# A Nanobody on a Helical Face of a Mycobacterial Glycoside Hydrolase

## The phenylalanine at the center

A phenylalanine stands out on this surface: a large aromatic side chain on a helix, with small alanines around it and arginines and histidines close by. It belongs to a glycoside hydrolase from *Mycobacterium gordonae*, possibly shown here as a single domain. The binder is a nanobody, which meets its target through three loops. Both chains are numbered sequentially from their first residue, not by an antibody scheme.

Target sequence: MQRDTILAARAVSAAFPEIRTIGGVRPDSLKWHPNGQAIDVMIPDPTSAHGKALGDAVMRFAMAHRQQFNINHVIWQQTIHNPDGSSSLMENRGSATQNHMDHVHIATNGGGFPHGGESYRL

Starting binder sequence: QVQLVESGGGSVQAGGSLRLSCVASGDIEGVVYMGWFRQAPGKEREGVAALNTFIGSTYYADSVKGRFTVSLDNAKNTVYLQMNSLKPEDTALYYCAATKDPRARRLTASDYYYWGQGTQVTVSA

Predicted starting complex, target first:
């Protein structure tokens, strides 16, 4: 994963101990995951009231730190959130997973791949 | 900048209760942890209680567990410390603190970057 994406993943893991799985680099038709510019924060019991609140909190956390993480966008519950504070409902893609109902998608502008020995500051 | 203003300190007899308040203002977006620290004369500043502002999780020093409760009123941007069953060893200057660092150790003062001026709590035998 690229530098900004590593920072975001580590920060979410630290602030949200209930999060058990963060997906990173994977095949995708869009560049974000293949380029190491995105993570999927998997929400336990995402349809429960607690799961929805947790997903909302992860989304709000990412957006509150958008300068530190160099955020491009965040997607949660079929809604894309942009760094300027705007958001919009996305088109239905046919499934809960494709509509981001079971995970929070966090995309960064990247910051380059690490070479070892890099220091990450908040 | 984040500004923190504590209130609610005072003198009380052992076994008594006090409630401290800390009002946060300014650029408070991104504050991940808010907490209470204390410093007795001749001692180092120590963590008492903290909370994660995004999920509401709470953390306590062993010495105050079961006696102290930290809570947050989001509408007022105010963190409270309810202190029950107070002991003379709880006598200290109590500080409200905040950090935007999500990797902060929750009760470690050096990981907090914003501090109030402190409020005195005195517990007499």
């Amino acid at each position: 994963m690229q530098r900004d994406t590593i920072l975001a993943a580590r920060a979410v893991s630290a602030a949200f101990p209930e999060i058990r799985t963060i997906g990173g680099v994977r095949p995708d038709s869009l560049k974000w995951h293949p380029n190491g510019q995105a993570i999927d924060v998997m929400i336990p019991d995402p349809t429960s009231a607690h799961g929805k609140a947790l997903g909302d909190a992860v989304m709000r956390f990412a957006m509150a730190h958008r300068q530190q993480f160099n955020i491009n966008h965040v997607i949660w519950q079929q809604t894309i959130h942009n760094p300027d504070g705007s958001s919009s409902l996305m088109e239905n893609r046919g499934s809960a997973t494709q509509n981001h109902m079971d995970h929070v998608h966090i995309a960064t502008n990247g910051g380059g791949f690490p070479h070892g020995g890099e220091s990450y500051r908040l | 900048q984040v500004q923190l203003v504590e209130s609610g300190g005072g003198s009380v007899q052992a076994g008594g209760s006090l409630r401290l308040s800390c009002v946060a203002s300014g650029d408070i977006e991104g504050v991940v942890y808010m907490g209470w620290f204390r410093q007795a004369p001749g001692k180092e500043r120590e963590g008492v209680a903290a909370l994660n502002t995004f999920i509401g999780s709470t953390y306590y020093a062993d010495s105050v567990k079961g006696r102290f409760t930290v809570s947050l009123d989001n509408a007022k941007n105010t963190v409270y410390l309810q202190m029950n069953s107070l002991k003379p060893e709880d006598t200290a200057l109590y500080y409200c603190a905040a950090t935007k660092d999500p990797r902060a150790r929750r009760l470690t003062a050096s990981d907090y970057y914003y501090w109030g001026q402190g409020t005195q709590v005195t517990v007499s035998a």

The phenylalanine is target Phe61. In the starting model, three binder residues pack against it: Val32 from the first loop, Phe54 from the second and Pro102 from the third. Around them, binder Glu29 forms a salt bridge with target Arg66, and the side chains of Asn52 and Arg106 hydrogen-bond to the target backbone at Ala15 and Ala14.

Nothing here is measured: the structures are computed, and binding is judged from those modelled complexes and how favorable their interfaces appear. Each design is compared with the baseline, the best design so far.

## The second and third loops

The first design is Tyr33Met + Ile55Val. Predicted call: it sharply reduces binding, and the baseline stands. Before the swaps, binder Tyr33 only grazes target Ala14 and Ala15, while Ile55 packs on Phe16. Afterward the model finds no credible docked arrangement, so there are no new contacts to compare. Valine is smaller than isoleucine and may fill the space beside Phe16 less well, but the two swaps come together and neither can be blamed alone.

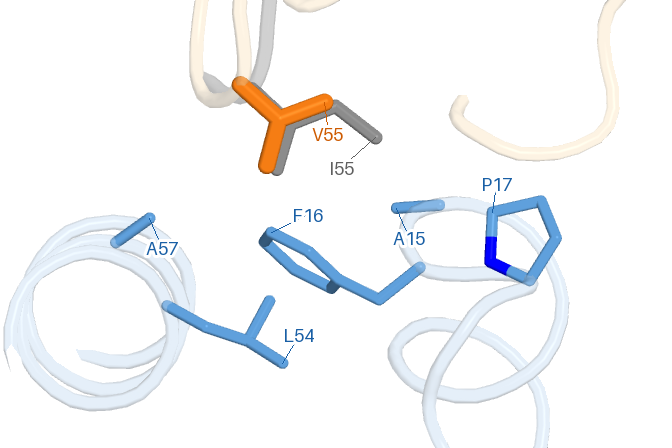
Ile55Val near target Phe16, Pro17 and Leu54, with the old side chain in gray, the new one in orange and the target's residues in blue. Here and below, any dashes link polar atoms that lie close in one sampled model; the description keeps to bonds found in a majority of the models.

Against the target, the Pro102Trp form is predicted to perform better than the baseline, and it is carried forward. Pro102 packs on target Ala11, Phe61 and Leu122. Trp102 gives up Leu122 but reaches Leu7, Arg10, Ala11, Ala14, Phe61 and Phe69. Neighboring Arg103 loses its packing on Ala14 and Leu122, so the gain has a cost. The likely reason for the improvement is size: a broad aromatic side chain can cover more of this largely nonpolar patch than proline can.

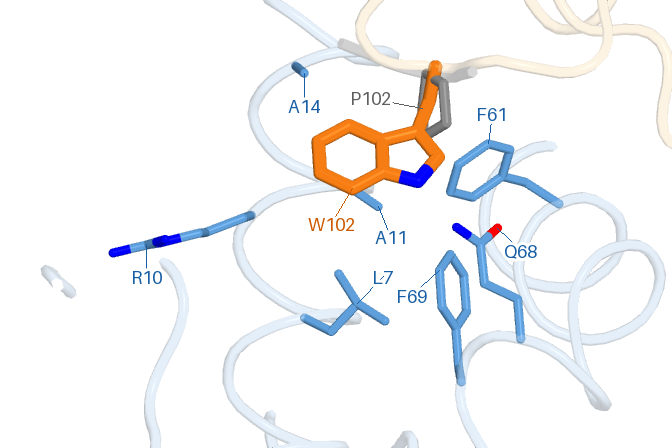
Pro102Trp beside target Leu7, Arg10, Ala11, Ala14, Phe61 and Phe69.

It is Phe54Lys that is evaluated next, and the resulting binder is predicted to be a much looser one than the baseline, which is kept. Phe54 packs on target Phe16, Arg60, Phe61 and Ala64. With lysine, the model offers no dependable pose. A plausible reason is charge: lysine brings a positive group to a site lined by nonpolar side chains and the positively charged Arg60.

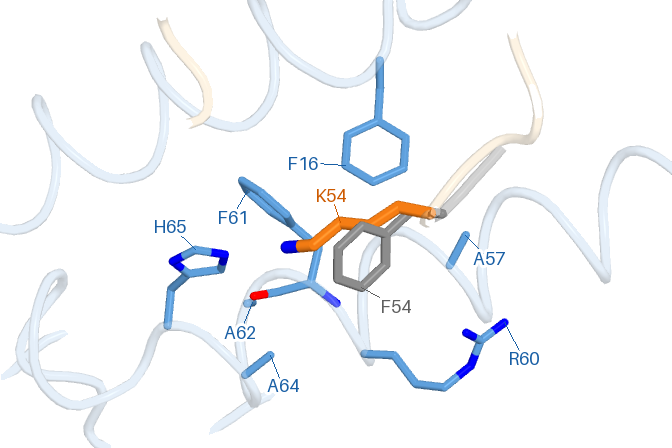
Phe54Lys laid onto the earlier design's pose, near target Phe16, Arg60, Phe61 and Ala64.

In terms of predicted binding, Ile55Arg + Tyr113Lys is an improvement over the baseline and replaces it. Ile55 packs only on target Phe16. Arg55 keeps that contact, adds packing on Leu54, forms a salt bridge with Glu18 and hydrogen-bonds to His50. Nearby, Phe54 now also packs on His65. Position 113 has no steady target contact before or after. The opposite charges of Arg55 and Glu18 probably help, although no design separates the two swaps.

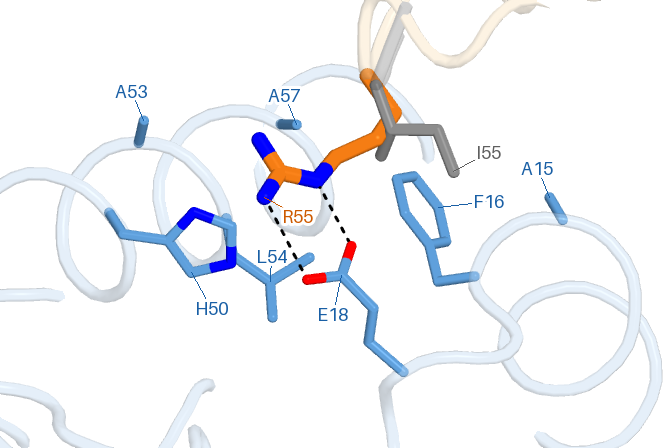
Ile55Arg near target Phe16, Glu18, His50 and Leu54.

## Arg106 and Phe54

Entry note: the Arg106Gly variant is predicted to bind the target far less tightly than the baseline, which remains in place. The Arg106 side chain hydrogen-bonds to the backbone of target Ala14. Glycine has no side chain to do this, which likely explains at least part of the loss. The second loop changes too: Arg55 gains packing on Pro17 but loses its hydrogen bond to His50 and its packing on Leu54.

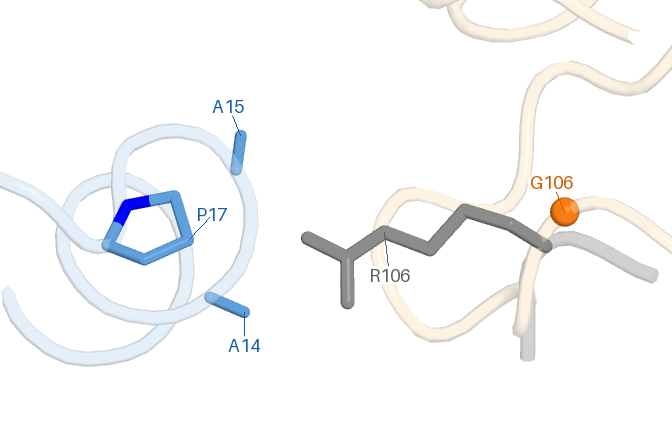
Arg106Gly near target Ala14, Ala15 and Pro17.

Now consider Glu29Leu + Phe54Leu. Predicted call: it greatly reduces binding, and the baseline is unchanged. Glu29 packs on target Ala64 and pairs with Arg66. Phe54 packs on Phe16, Arg60, Phe61, Ala64 and His65, while its backbone hydrogen-bonds to Arg60. With both leucines in place, the predicted complex cannot be trusted. Leucine carries no charge to pair with Arg66, but this design alone cannot show which swap does the damage.

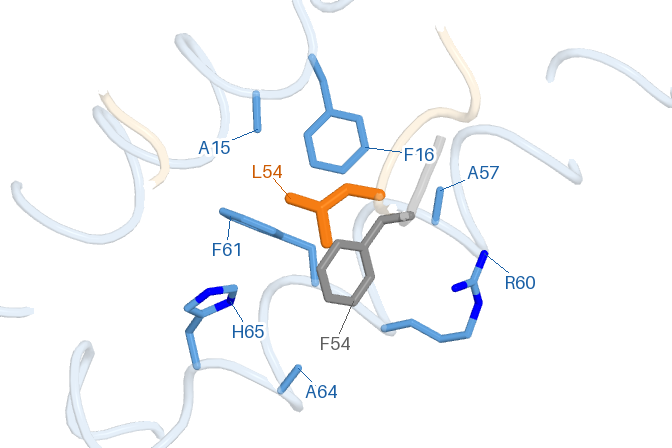
Phe54Leu laid onto the earlier design's pose, near target Phe16, Arg60, Phe61, Ala64 and His65.

Against the target, the Phe54Trp form is predicted to perform far worse than the baseline, which is retained. The same Phe54 contacts are at stake, and again no reliable pose emerges. Tryptophan keeps the aromatic character, so its greater bulk may be the difficulty, though without a pose the contacts cannot confirm it.

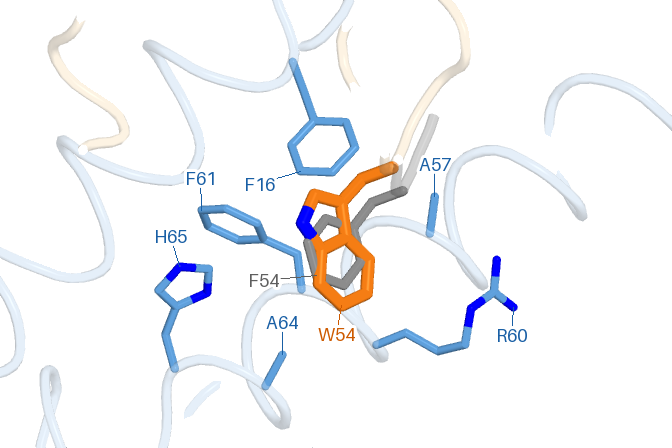
Phe54Trp near target Phe16, Arg60, Phe61, Ala64 and His65.

## The tip of the third loop, and Phe54 again

It is Lys100Asn + Trp102Phe that is evaluated here, and the resulting binder is predicted to be looser than the baseline, which stays. Lys100 has only a marginal contact with target His65, and Asn100 has no steady one. Phe102 still packs on Leu7, Ala11, Ala14 and Phe61 but loses Arg10 and Phe69. Phenylalanine's smaller ring system probably covers less of the patch, though the two swaps are not separated.

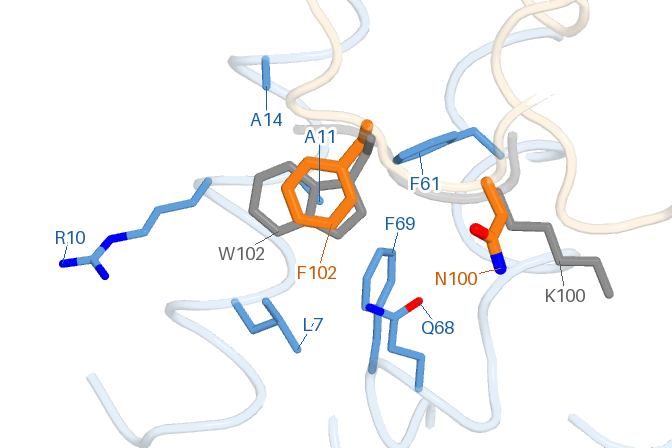
Lys100Asn + Trp102Phe near target Leu7, Arg10, Ala11, Ala14, Phe61 and Phe69.

In terms of predicted binding, Arg103Tyr is an improvement over the baseline and becomes the new one. Arg103 merely brushes target Leu7. Tyr103 packs on Ala14 and Arg121, and its side chain hydrogen-bonds to the backbone of Tyr120. Trp102 adjusts, gaining His65 while losing Leu7, Arg10 and Ala14. Tyrosine probably suits this spot because it combines an aromatic ring with a polar hydroxyl.

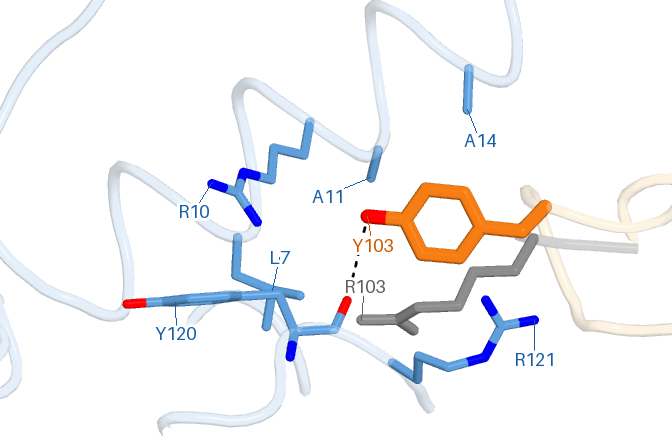
Arg103Tyr near target Leu7, Ala14, Tyr120 and Arg121.

Entry note: the Phe54Leu variant is predicted to bind the target far less tightly than the baseline, which is kept. The swap now stands alone, and the model again fails to place the binder with confidence. Leucine at position 54 is therefore enough to cause a large predicted loss, whatever Glu29Leu contributed in the earlier pair. Leucine is nonpolar but smaller than phenylalanine and has no aromatic ring, which may be what the site misses.

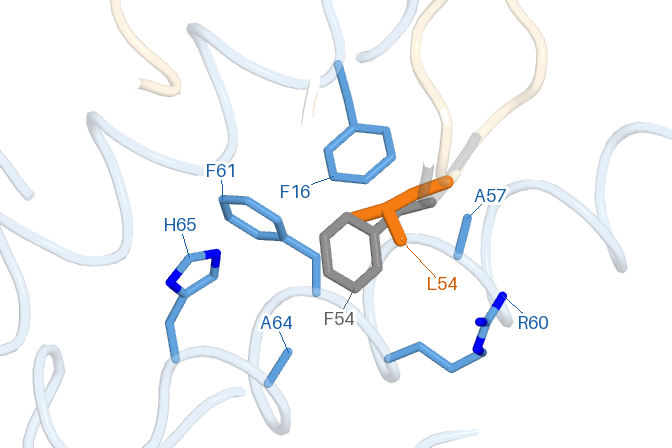
Phe54Leu near target Phe16, Arg60, Phe61, Ala64 and His65.

## The first loop, with positions 103 and 55

Next comes Gly30Phe + Tyr103Arg. Predicted call: it strongly reduces binding, and the baseline holds. The backbone of Gly30 hydrogen-bonds to target His65; Phe30 packs on Ala64 instead. Arg103 gives up Tyr103's contacts for faint ones with Leu7 and Gln68. Trp102 regains Leu7 and Ala14, but Glu29 loses both Ala64 and its salt bridge with Arg66, and Phe54 loses Phe16. The bulk of Phe30 may crowd its neighbor Glu29, though the pairing leaves this unproven.

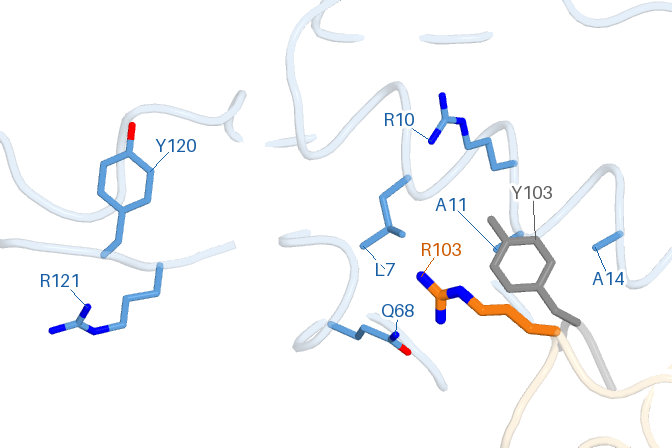
Tyr103Arg near target Leu7, Ala14, Gln68, Tyr120 and Arg121.

Against the target, the Tyr103Asp form is predicted to perform worse than the baseline, which is unchanged. Asp103 has no steady target contact, so the packing on Ala14 and Arg121 and the hydrogen bond to the Tyr120 backbone all disappear. Binder Asp101 also loses a salt bridge with Arg121, while Trp102 trades His65 and Leu122 for Leu7 and Ala14. Aspartate has a charge that could suit Arg121, but it is short and has no ring to pack, which may matter more.

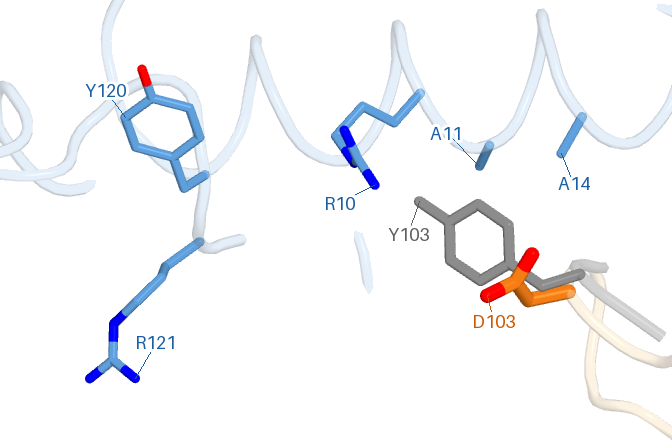
Tyr103Asp near target Ala14, Tyr120 and Arg121.

It is Trp102Phe + Tyr103Arg that is evaluated next, and the resulting binder is predicted to be much looser than the baseline, which is retained. Phe102 keeps target Ala11, Phe61, Phe69 and Leu122 and gains Leu7, but loses His65. Arg103 packs only on Arg121, an unpromising match of two positive charges. Phe54 also loses Phe16. The shares of the two swaps remain unknown.

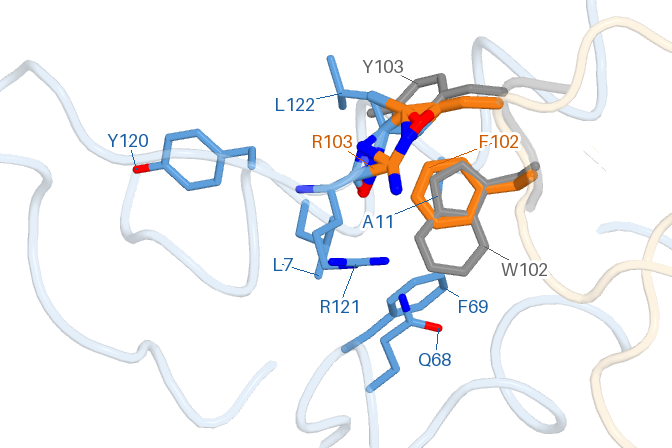
Trp102Phe + Tyr103Arg near target Leu7, Ala11, Phe69, Tyr120, Arg121 and Leu122.

In terms of predicted binding, Gly30Thr + Arg55Tyr is a large step backward from the baseline, which stays. At stake are the Gly30 backbone hydrogen bond to target His65 and Arg55's contacts with Phe16, Leu54, Glu18 and His50. No convincing pose replaces them. Tyrosine lacks the positive charge that pairs with Glu18, a likely handicap, but Gly30Thr may contribute as well.

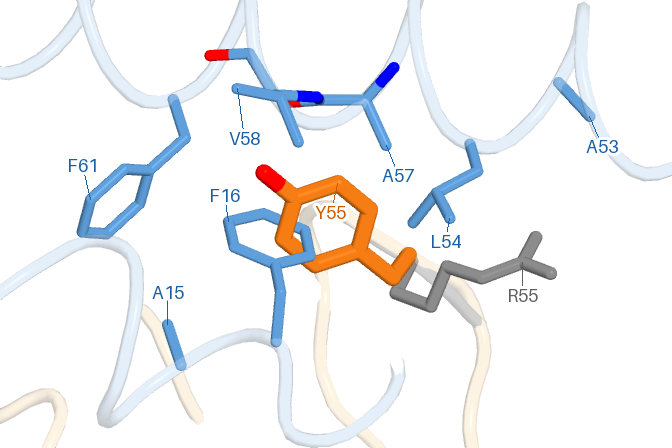
Arg55Tyr laid onto the earlier design's pose, near target Phe16, Ala53, Leu54 and Phe61.

Entry note: the Glu29Asp variant is predicted to bind the target less tightly than the baseline, which is kept. Glu29 packs on target Ala64 and forms a salt bridge with Arg66; Asp29 holds neither contact steadily. The charge is the same, so aspartate's shorter side chain is the likely reason.

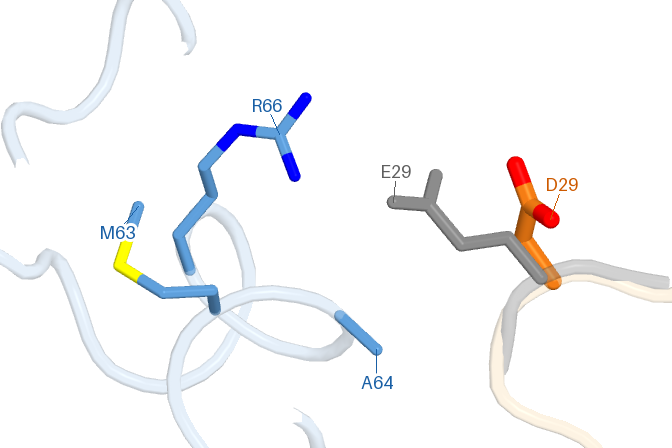
Glu29Asp near target Met63, Ala64 and Arg66.

## The whole interface

The best design overall carries Ile55Arg, Pro102Trp, Arg103Tyr and Tyr113Lys, and is predicted to bind far better than the starting one.

Final binder sequence: QVQLVESGGGSVQAGGSLRLSCVASGDIEGVVYMGWFRQAPGKEREGVAALNTFRGSTYYADSVKGRFTVSLDNAKNTVYLQMNSLKPEDTALYYCAATKDWYARRLTASDYKYWGQGTQVTVSA

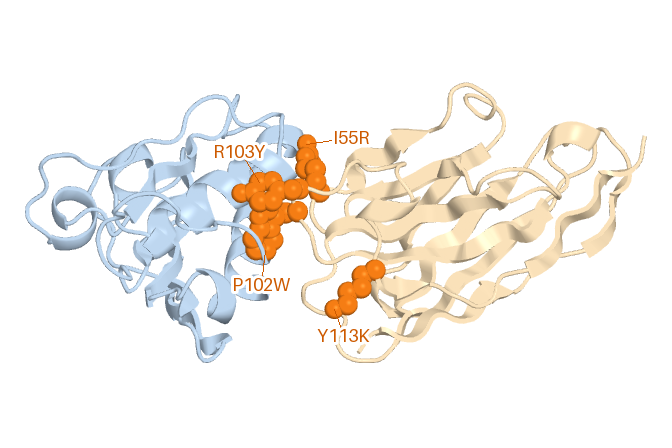
The whole final complex, with the target in pale blue, the binder in pale orange and the side chains that differ from the start as orange spheres.

## What this target wants from a binder

The predictions favor an aromatic anchor around target Phe61. Position 54 is the most exacting: phenylalanine is favored, while lysine, leucine and tryptophan each bring a large predicted loss on their own. Position 102 favors a broad aromatic. Tryptophan improves on proline, and phenylalanine appears only in weaker designs, always beside another swap.

At the target's C-terminal end, position 103 favors tyrosine, which packs on Ala14 and Arg121 and hydrogen-bonds to the Tyr120 backbone. Arginine and aspartate both fare worse there.

Charge matters at the edges. Position 29 favors glutamate facing Arg66, and even aspartate seems too short. Position 55 appears to favor arginine, near Glu18 and His50, although every swap tried there came with another. Position 106 favors arginine over glycine, in keeping with its hydrogen bond to the Ala14 backbone.

Glycine at position 30 is best left alone, with some doubt, since both replacements were tested in pairs. Position 113 touches nothing steadily, so its lysine has no visible role. Above all, the predictions advise against disturbing Phe54, shortening Glu29 or removing the Arg106 side chain.